Mutations at an antibody interface with a DUF4440 protein

The target is a DUF4440 domain-containing protein from Aspergillaceae: MPSMHDRIREDLIIKERALWTALTSADPGPAIEKLSHQEVNMIFPQTPILTLEGENKIQDAVKPPFHRFDTYSLDEVRVIIIDLMAGTVTYRVTATRGNKTYRANGSTTWQQASDGEWRIICHQETLV

The starting binder is an antibody Fv: VH: EVTLKESGPALVKPTQTLTLTCTFSGFSPGSGIGDAGWIRQPPGKALEWLANIHEEDKTFYNPSLKNRLTISKDTSKNQVVLTMTNMDPVDTATYYCARLTIFGYDVWGQGTMVTVSS VL: DIQMTQSPSSLSASVGDRVTITCLASEDIEGDLAWYQQKPGKAPKLLISAADYLESGVPSRFSGSGSGTDYTLTISSLQPEDFATYYCQQDYGDPITFGGGTKVEIK

This is the structural model for those sequences.
């Protein structure tokens, strides 16, 4: 039987892939909003801190072409278990758009809400 | 910080093969050459893309120069090499190498002027 | 091939002027457009990617806008160091193509 920590790791890796799969969809905004806590902060390279509300919105930043991709691959994936309701996923990402390749180190802190769903609290990518 | 420097001959005779080398230095921790390309600019004229090479060695070429270009990498020397066959006076230009990222060509070499004449 | 048409081909302006350069793509490039600055005798420098994404270290007086086929580079208050030729470039279609350039001169 997998341990509770093993289950948390598996769940958070699935959620991280759901985020990146959304970033390869035609319209990432709705899927990313569904994955996110209301107070989420996202930090992409060379952007202001993005939120779901206010002037600098996540939904606007993930429209083509900026911060939307054709493909992705996650490598060196690690999960840091904070407690049974929170964890951080770290990885190296390689993503493509046309002839261009995006390479970054990523981290996402997930929190399990009272409805049982894991939601993004904070997400950051740093160019490699 | 990453820097690029082109090297090669300043003068080439018509029909000869040009070989240009781009040497990378100053890498960030955990990174290498990544993706790179070559762009040229005839005197007083616009920029023209020649070729790209990706980290996984996939290559892309300007179809108008088809069969004249070869781009390769030597990761042991941190170099990207461009070969262009059958040079002609119209190929006289400054040749640049540049690093390619999702944001475009974000770091360029200083360029090397190549004159093609007899 | 996707052709990139810049206008004007040259312009003269005074320090402090607002300068606007346009780039027209022959087909929809979905915002996959970059702007480069090139000073005489120097390599190009990337200013803006993805139509409106300002590169790190580029002064905030530079901005980009546009969508579809029509794109614009704006310099809100021209400075002496902004004399250069500006090129747009698309990477939506194969091959990669550049605009013909816009030379910015002081009046």
């Amino acid at each position: 039987m997998p341990s509770m920590h093993d289950r948390i790791r598996e769940d958070l890796i699935i959620k991280e892939r759901a985020l990146w799969t959304a970033l390869t969809s035609a319209d990432p905004g709705p899927a990313i909003e569904k994955l996110s806590h209301q107070e989420v902060n996202m930090i992409f390279p060379q952007t202001p801190i993005l939120t779901l509300e206010g002037e600098n919105k996540i939904q606007d930043a993930v429209k083509p072409p900026f911060h939307r991709f054709d493909t992705y691959s996650l490598d060196e994936v690690r999960v840091i278990i904070i407690d049974l309701m929170a964890g951080t996923v770290t990885y190296r990402v390689t993503a493509t758009r046309g002839n261009k390749t995006y390479r970054a180190n990523g981290s996402t802190t997930w929190q399990q809400a009272s409805d049982g769903e894991w939601r993004i609290i904070c997400h950051q990518e740093t160019l490699v | 910080e990453v820097t690029l420097k082109e090297s090669g001959p300043a003068l080439v005779k018509p029909t000869q093969t040009l070989t240009l080398t781009c040497t990378f230095s100053g890498f960030s921790p955990g990174s290498g050459i990544g993706d790179a390309g070559w762009i040229r600019q005839p005197p007083g004229k616009a920029l023209e893309w020649l070729a790209n090479i990706h980290e996984e060695d996939k290559t892309f070429y300007n179809p108008s120069l088809k069969n004249r270009l070869t781009i390769s990498k030597d990761t042991s020397k941190n170099q990207v090499v461009l070969t262009m066959t059958n040079m002609d006076p119209v190929d006289t230009a400054t040749y640049y190498c540049a690093r390619l990222t999702i944001f475009g060509y974000d770091v360029w070499g200083q360029g090397t002027m190549v004159t093609v004449s007899s | 091939d996707i052709q990139m048409t810049q206008s004007p081909s040259s312009l003269s302006a005074s320090v402090g002027d607002r300068v606007t350069i346009t780039c027209l793509a022959s087909e929809d490039i979905e915002g996959d457009l970059a702007w480069y600055q090139q000073k005489p005798g120097k390599a190009p420098k990337l200013l803006i990617s993805a139509a409106d994404y300002l590169e790190s270290g580029v002064p905030s007086r530079f901005s980009g806008s546009g969508s579809g086929t029509d794109y614009t580079l704006t310099i809100s208050s021209l400075q002496p160091e902004d004399f250069a030729t500006y090129y747009c470039q698309q990477d939506y279609g194969d091959p990669i193509t550049f605009g013909g350039g816009t030379k910015v001169e002081i009046k």

Binder residues carry the prefix H: for the heavy chain or L: for the light chain, and residues without a prefix belong to the target. Numbering runs sequentially along each chain and follows no antibody scheme. All structures and binding changes here are computed predictions, not laboratory observations.

The site has two parts. One runs from Arg97 to Arg103, through two strands and the turn between them, and is rich in positive charge. In the starting design, H:Asp35 and H:Glu55 form salt bridges with Arg103, while L:Asp32 pairs with Arg97 and Lys100. The other part offers uncharged surface: the loop residues Gln46, Thr47, Phe66 and Phe69, along with Leu127 on a strand. CDR-H3 reaches both parts. Each trial mutates the best design so far, called the parent, and is judged against it.

1. Under H:F103L, predicted affinity for the target goes down. In the parent, H:Phe103 of CDR-H3 rests against Phe66 and Leu127. The variant cannot be placed reliably on the target, so its contacts are unknown. Leucine is still hydrophobic, but it may lack the reach and flat face that let a ring span those side chains. The parent stays.

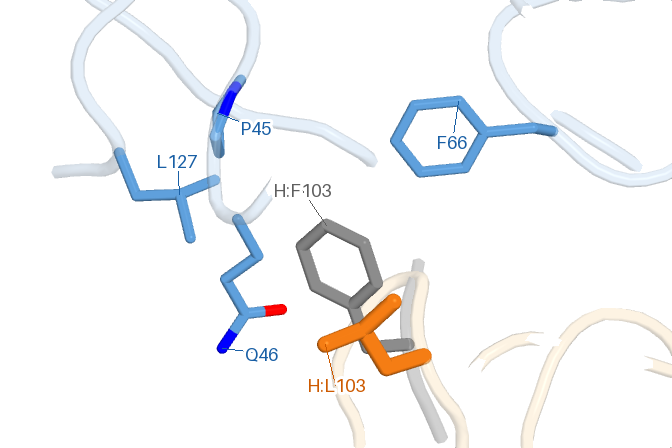
H:F103L, with the old side chain in gray, the new one in orange, and target Pro45, Gln46, Phe66 and Leu127 in blue. In every panel, a dashed line is a polar contact in that particular model; the text goes by what most predictions agree on, which may be fewer bonds.

2. For the H:G34L variant, the computed result is a loss of binding relative to the parent. H:Gly34, in CDR-H1, only grazes Arg103, and the leucine variant yields no dependable structure of the complex. Glycine fits tight spaces and allows unusual backbone angles, and either property could matter here. The glycine is kept.

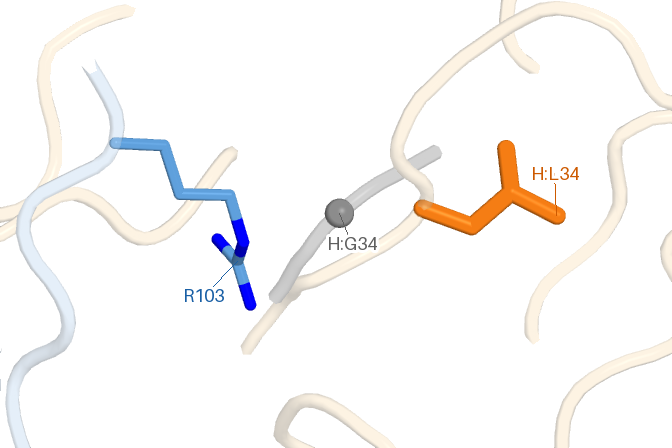
H:G34L beside target Arg103, with the variant overlaid on the parent's pose.

3. Following L:G31F, the target is expected to be bound less well than by the parent. L:Gly31 of CDR-L1 lies at the edge of Pro65. Aromatic rings often stack well on proline, but this variant's placement is too uncertain to show any such contact. The loop may accommodate a side chain poorly here, and the mutation is dropped.

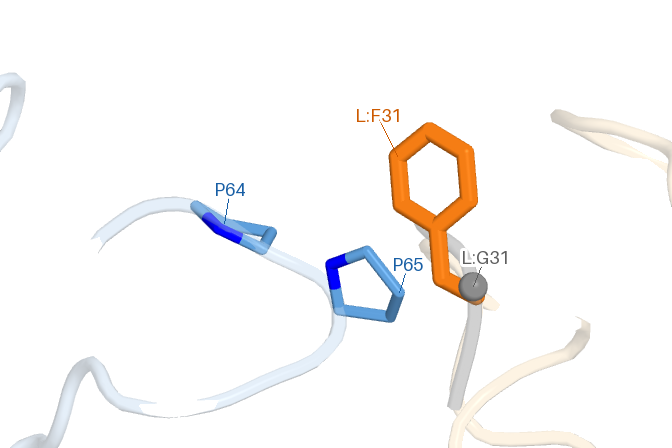
L:G31F with target Pro64 and Pro65.

4. Carrying H:E56R, the binder is predicted to attach far less firmly. H:Glu56 of CDR-H2 makes only marginal contact with Arg103, and no trustworthy binding arrangement emerges for the variant. Charges act beyond touching distance, so repulsion between the new arginine and Arg103 is a reasonable inference. The glutamate stays.

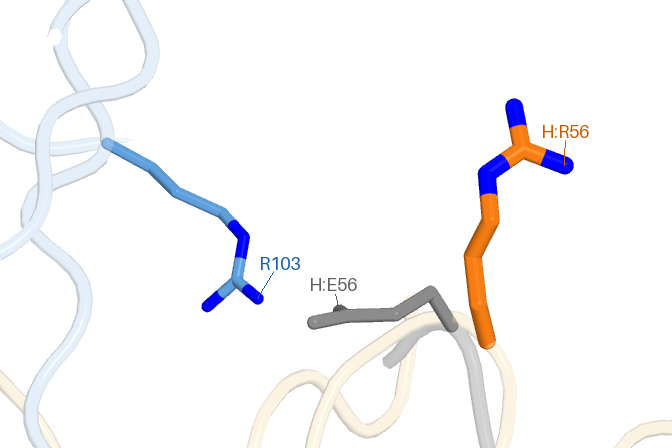
H:E56R near target Arg103, with the variant overlaid on the parent's pose.

5. Under H:I102Y/L:Y53R, modelled affinity goes up. H:Ile102 of CDR-H3 lies against Phe69, Arg97, Lys100 and the target's Tyr102, with a backbone hydrogen bond to Lys100. H:Tyr102 lacks that bond but keeps the packing, extends it to Thr101 and hydrogen-bonds to the Phe66 backbone. In CDR-L2, L:Arg53 retains contact with Phe66 but gives up the packing and hydrogen bonds that L:Tyr53 makes at Gln46 and Thr47. Elsewhere, L:Glu30 gains a salt bridge to Arg97, while H:Leu100 leaves Lys100 and L:Ala50 leaves Phe66. A ring with a polar tip plausibly suits the mixed surface facing CDR-H3, although the gain cannot be assigned to either mutation. Both are carried forward in the new parent.

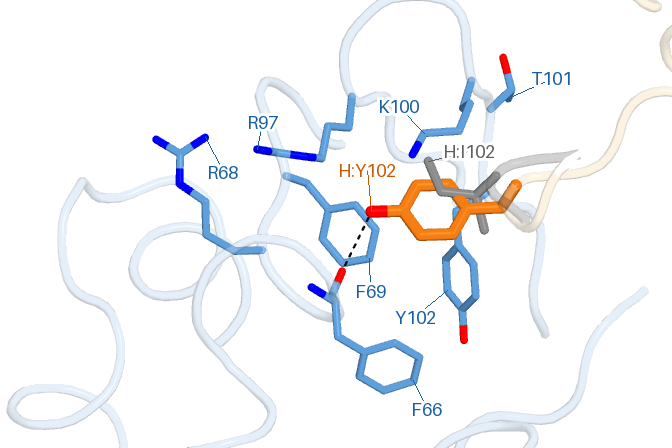
H:I102Y among target Phe66, Arg68, Phe69, Arg97, Lys100, Thr101 and Tyr102.

6. For H:E55L/H:Y102L, the predicted result is a large loss relative to the parent. The first mutation removes the CDR-H2 carboxylate that pairs with Arg103. The second removes the ring that lies against Phe69 and the strand residues, together with its hydroxyl. The variant has no reliable modelled complex, and this trial alone cannot apportion the loss. Neither mutation is kept.

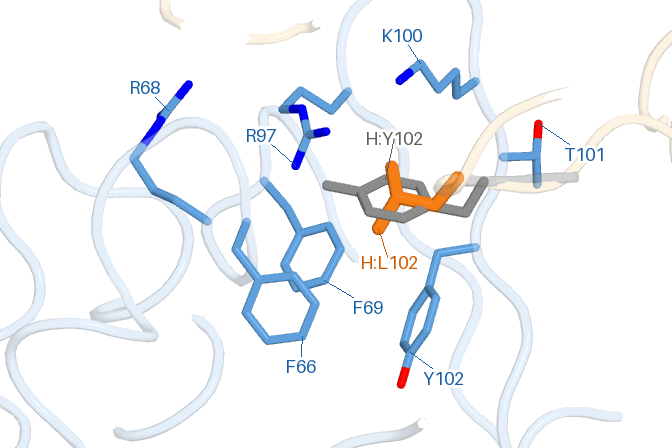
H:Y102L with target Phe66, Arg68, Phe69, Arg97, Lys100, Thr101 and Tyr102.

7. Following L:G31V/L:E55K, the target is predicted to be bound less well than by the parent. L:Val31 packs against Pro65, which the glycine only brushes, while position 55 in CDR-L2 stays at the fringe of Gln46 with either charge. H:Tyr102 gains hydrogen bonds to Arg97 and Lys100, and H:Phe103 reaches Pro45, but L:Glu30 loses its salt bridge to Arg97. That loss, loop strain or added positive charge near a basic site might outweigh the new contacts. The parent is retained.

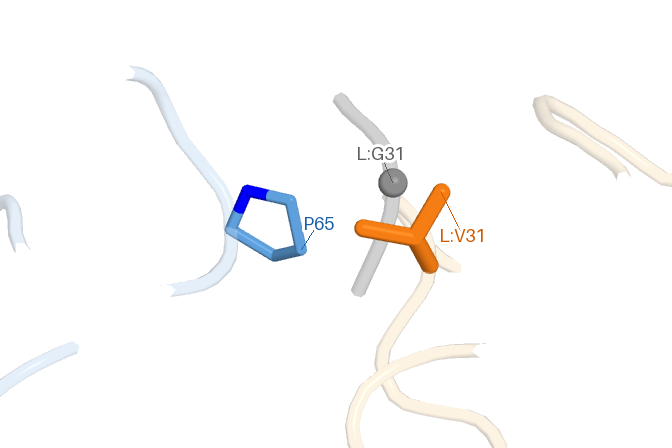
L:G31V next to target Pro65.

8. Carrying H:Y102L alone, the binder is expected to attach far less firmly. This isolates one mutation from trial 6 and shows that it suffices for a large loss. The leucine's contacts cannot be established, but it presumably cannot cover the broad surface that H:Tyr102 does, and its side chain cannot hydrogen-bond to the Phe66 backbone. Since isoleucine packs here in the starting design, shape may count as well as aromatic character. The tyrosine stays.

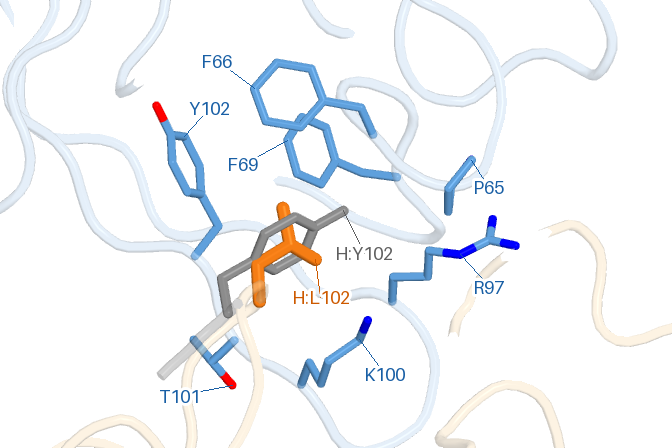
H:Y102L with target Pro65, Phe66, Phe69, Arg97, Lys100, Thr101 and Tyr102.

9. Under H:F103Y/L:E30H, computed affinity goes down. H:Tyr103 meets Phe66 and Leu127 as the phenylalanine does, and H:Tyr102 gains a hydrogen bond to the Arg68 backbone. In CDR-L1, however, the salt bridge from L:Glu30 to Arg97 gives way to a histidine that merely skirts Pro64, Pro65 and Arg97. The missing charge pair is a possible cause, as is a cost from the added hydroxyl. Both mutations are set aside.

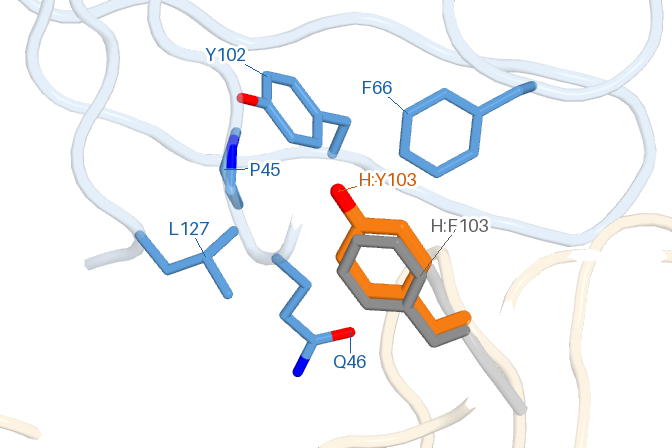
H:F103Y with target Pro45, Gln46, Phe66, Tyr102 and Leu127.

10. For H:D35W, the modelled result is a large loss of binding relative to the parent. H:Asp35 of CDR-H1 forms a salt bridge with Arg103, whereas the tryptophan variant has no well-defined position on the target. The mutation removes a negative charge and adds considerable bulk, and either could be responsible. The aspartate is kept.

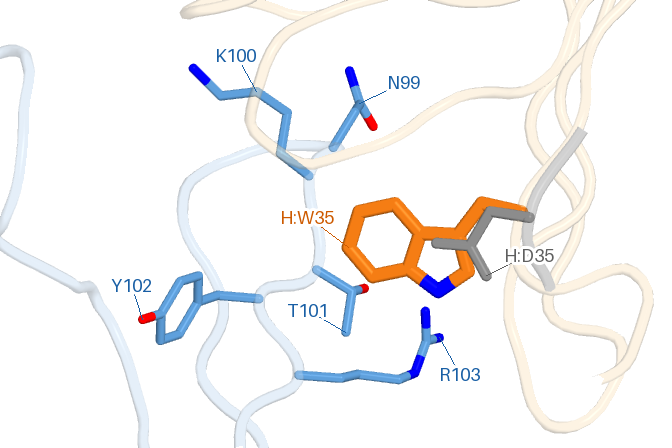
H:D35W beside target Asn99 through Arg103, with the variant overlaid on the parent's pose.

11. Following H:E55L, the target is expected to be bound about as well as by the parent. H:Leu55 still lies against Arg103, though the glutamate's salt bridge is gone. Packing may be enough here, perhaps because H:Asp35 already offers the arginine a countercharge. Together with trial 8, this points to H:Y102L as the main source of the loss in trial 6. The parent is unchanged.

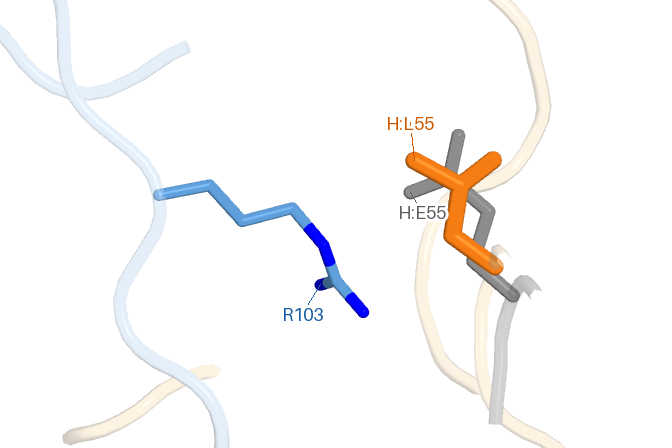
H:E55L beside target Arg103.

12. Carrying H:F103I/L:G93L, the binder is predicted to attach far less firmly. H:Ile103 no longer packs against Phe66 or Leu127 and only brushes Gln46. In CDR-L3, L:Leu93 finds no consistent partner, where the glycine lightly touches Asn99. Although L:Asp94 gains a hydrogen bond to Asn99, H:Tyr102 loses its bond to the Phe66 backbone and its packing against Arg97 and Lys100. The pair seems to unseat CDR-H3, with each mutation's share unresolved, and is discarded.

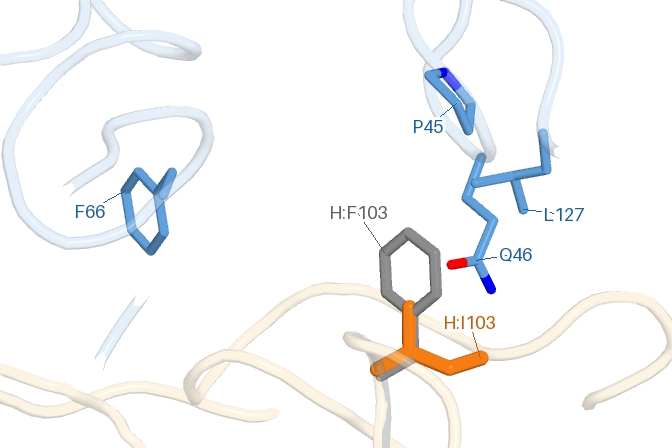
H:F103I with target Pro45, Gln46, Phe66 and Leu127.

13. Under H:D35Y/L:G31L, predicted affinity falls steeply. The acid that pairs with Arg103 and the glycine beside Pro65 both give way to larger side chains, and the resulting complex is too uncertain to interpret. Bulky replacements at each position are unfavorable on their own in trials 3 and 10, so both mutations may contribute. The parent stays.

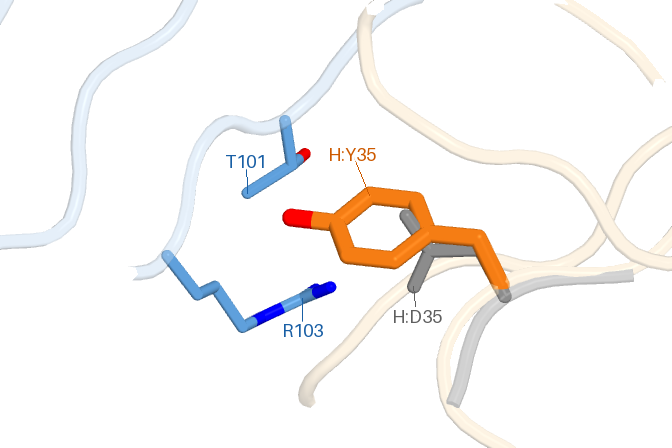
H:D35Y near target Thr101 and Arg103, with the variant overlaid on the parent's pose.

14. For L:E30D/L:Y92L, the computed result is approximate parity with the parent. The shorter L:Asp30 preserves the salt bridge to Arg97 and adds packing against Pro64. In CDR-L3, L:Tyr92 has only a glancing contact with Arg97, and L:Leu92 is similarly peripheral to Gly98 and Asn99. Little changes at the interface, which fits the outcome, although opposing effects could also cancel. Neither mutation is carried forward.

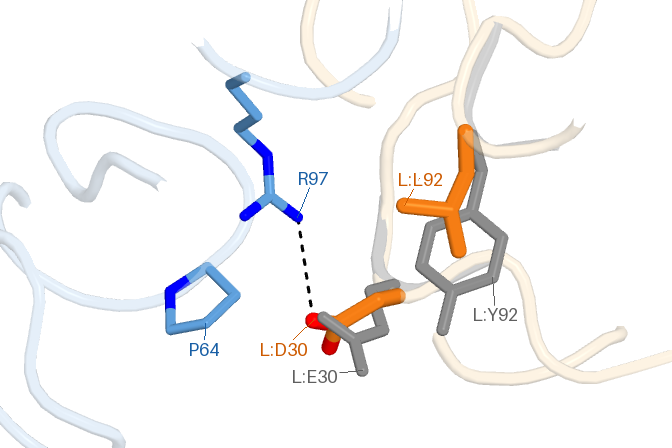
L:E30D/L:Y92L with target Pro64 and Arg97.

15. Following L:D32Y, the target is predicted to be bound far better than by the parent. L:Asp32 of CDR-L1 forms salt bridges with Arg97 and Lys100, whereas L:Tyr32 lies against Pro64, Pro65 and Arg97. Around it, H:Asn52 gains a hydrogen bond to Asn99, H:Tyr102 makes a backbone hydrogen bond to Lys100, and L:Ala50 returns to Phe66. H:Glu55 stops packing against Arg103, and L:Glu30 loses its salt bridge to Arg97. A likely explanation is that the ring buries the nonpolar faces of the prolines, whereas salt bridges must repay the cost of stripping water from their charges. This variant becomes the parent.

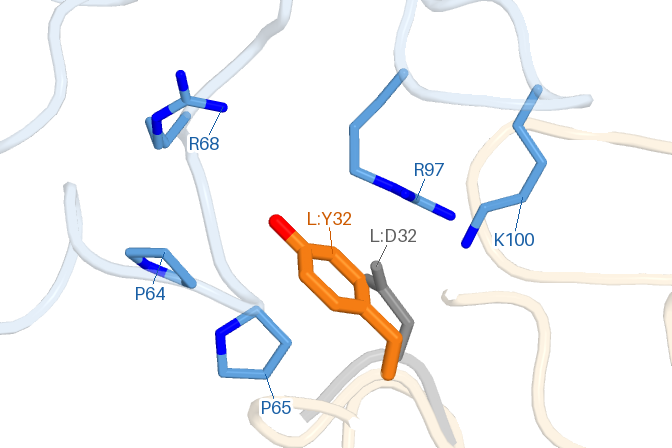
L:D32Y among target Pro64, Pro65, Arg68, Arg97 and Lys100.

16. Carrying H:N52H, the binder is expected to attach far less firmly. H:Asn52 of CDR-H2 hydrogen-bonds to Asn99, while the histidine bonds to that residue's backbone and packs against it. These contacts do not explain so large a loss. The asparagine is retained.

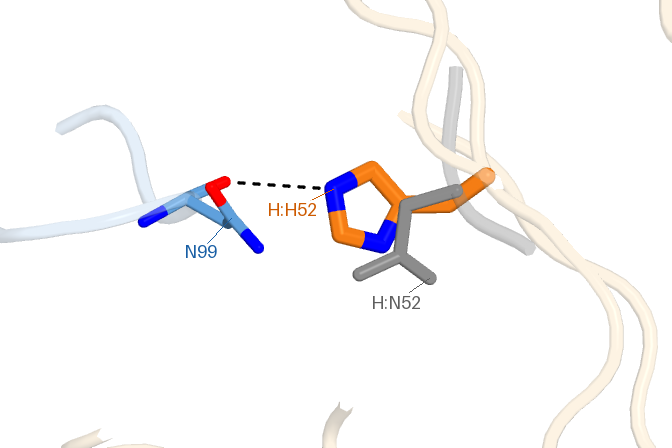
H:N52H beside target Asn99.

17. Under L:E30D, modelled affinity goes down. In this parent, L:Glu30 only skims Pro64 and Pro65. L:Asp30 packs against Pro64, and H:Phe103 loses its contact with Gln46. The same mutation is tolerated in trial 14, alongside L:Y92L and with a salt bridge to Arg97. Without that partner, a carboxylate against proline may be less favorable, though the cause is uncertain. The parent stands.

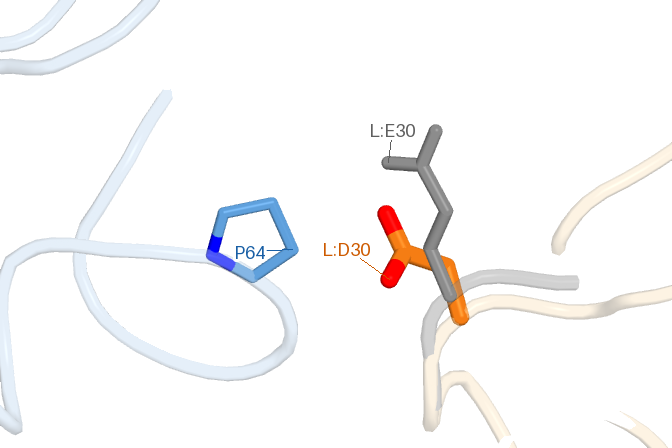
L:E30D next to target Pro64.

The best design overall comes from trial 15, carries H:I102Y/L:D32Y/L:Y53R and is predicted to bind far better than the starting design: VH: EVTLKESGPALVKPTQTLTLTCTFSGFSPGSGIGDAGWIRQPPGKALEWLANIHEEDKTFYNPSLKNRLTISKDTSKNQVVLTMTNMDPVDTATYYCARLTYFGYDVWGQGTMVTVSS VL: DIQMTQSPSSLSASVGDRVTITCLASEDIEGYLAWYQQKPGKAPKLLISAADRLESGVPSRFSGSGSGTDYTLTISSLQPEDFATYYCQQDYGDPITFGGGTKVEIK

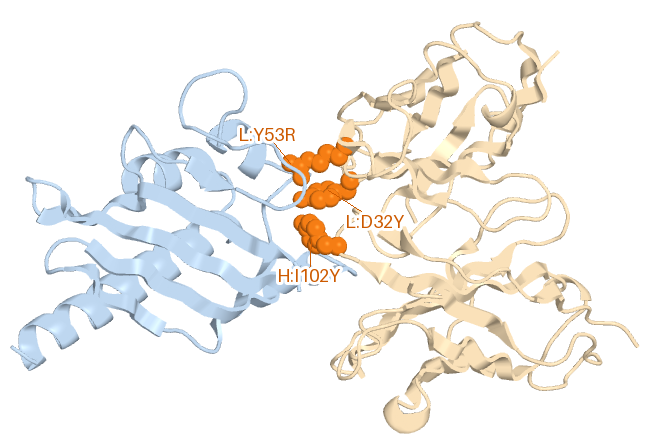
The whole final complex, with the target in pale blue, the binder in pale orange and the side chains that differ from the start as orange spheres.

Against this target, the predictions favor an interface built on aromatic side chains. The clearest case is L:Tyr32, which covers Pro64, Pro65 and Arg97 and does much better than an aspartate despite the basic surroundings. H:Tyr102 spans Phe69 and the strand from Lys100 to Tyr102 while hydrogen-bonding to target backbone, and leucine is a poor substitute. Beside it, H:Phe103 meets Gln46 and Leu127 in the final design and is preferred to leucine. Tyrosine and isoleucine there appear only in double mutants, both unfavorable.

Around these rings, the predictions favor acids facing Arg103, particularly H:Asp35 and H:Glu56, while H:Glu55 can give way to leucine in the parent tested. They also favor the small polar H:Asn52 at Asn99. In the final model, L:Asp91 pairs with Arg97 and Lys100, H:His54 hydrogen-bonds to Asn99 and Thr101, and CDR-L2 covers Phe66, though no trial isolates these contributions. The changes to avoid are a positive charge in place of H:Glu56, histidine in place of H:Asn52, and bulky side chains in place of H:Gly34, H:Asp35 or L:Gly31.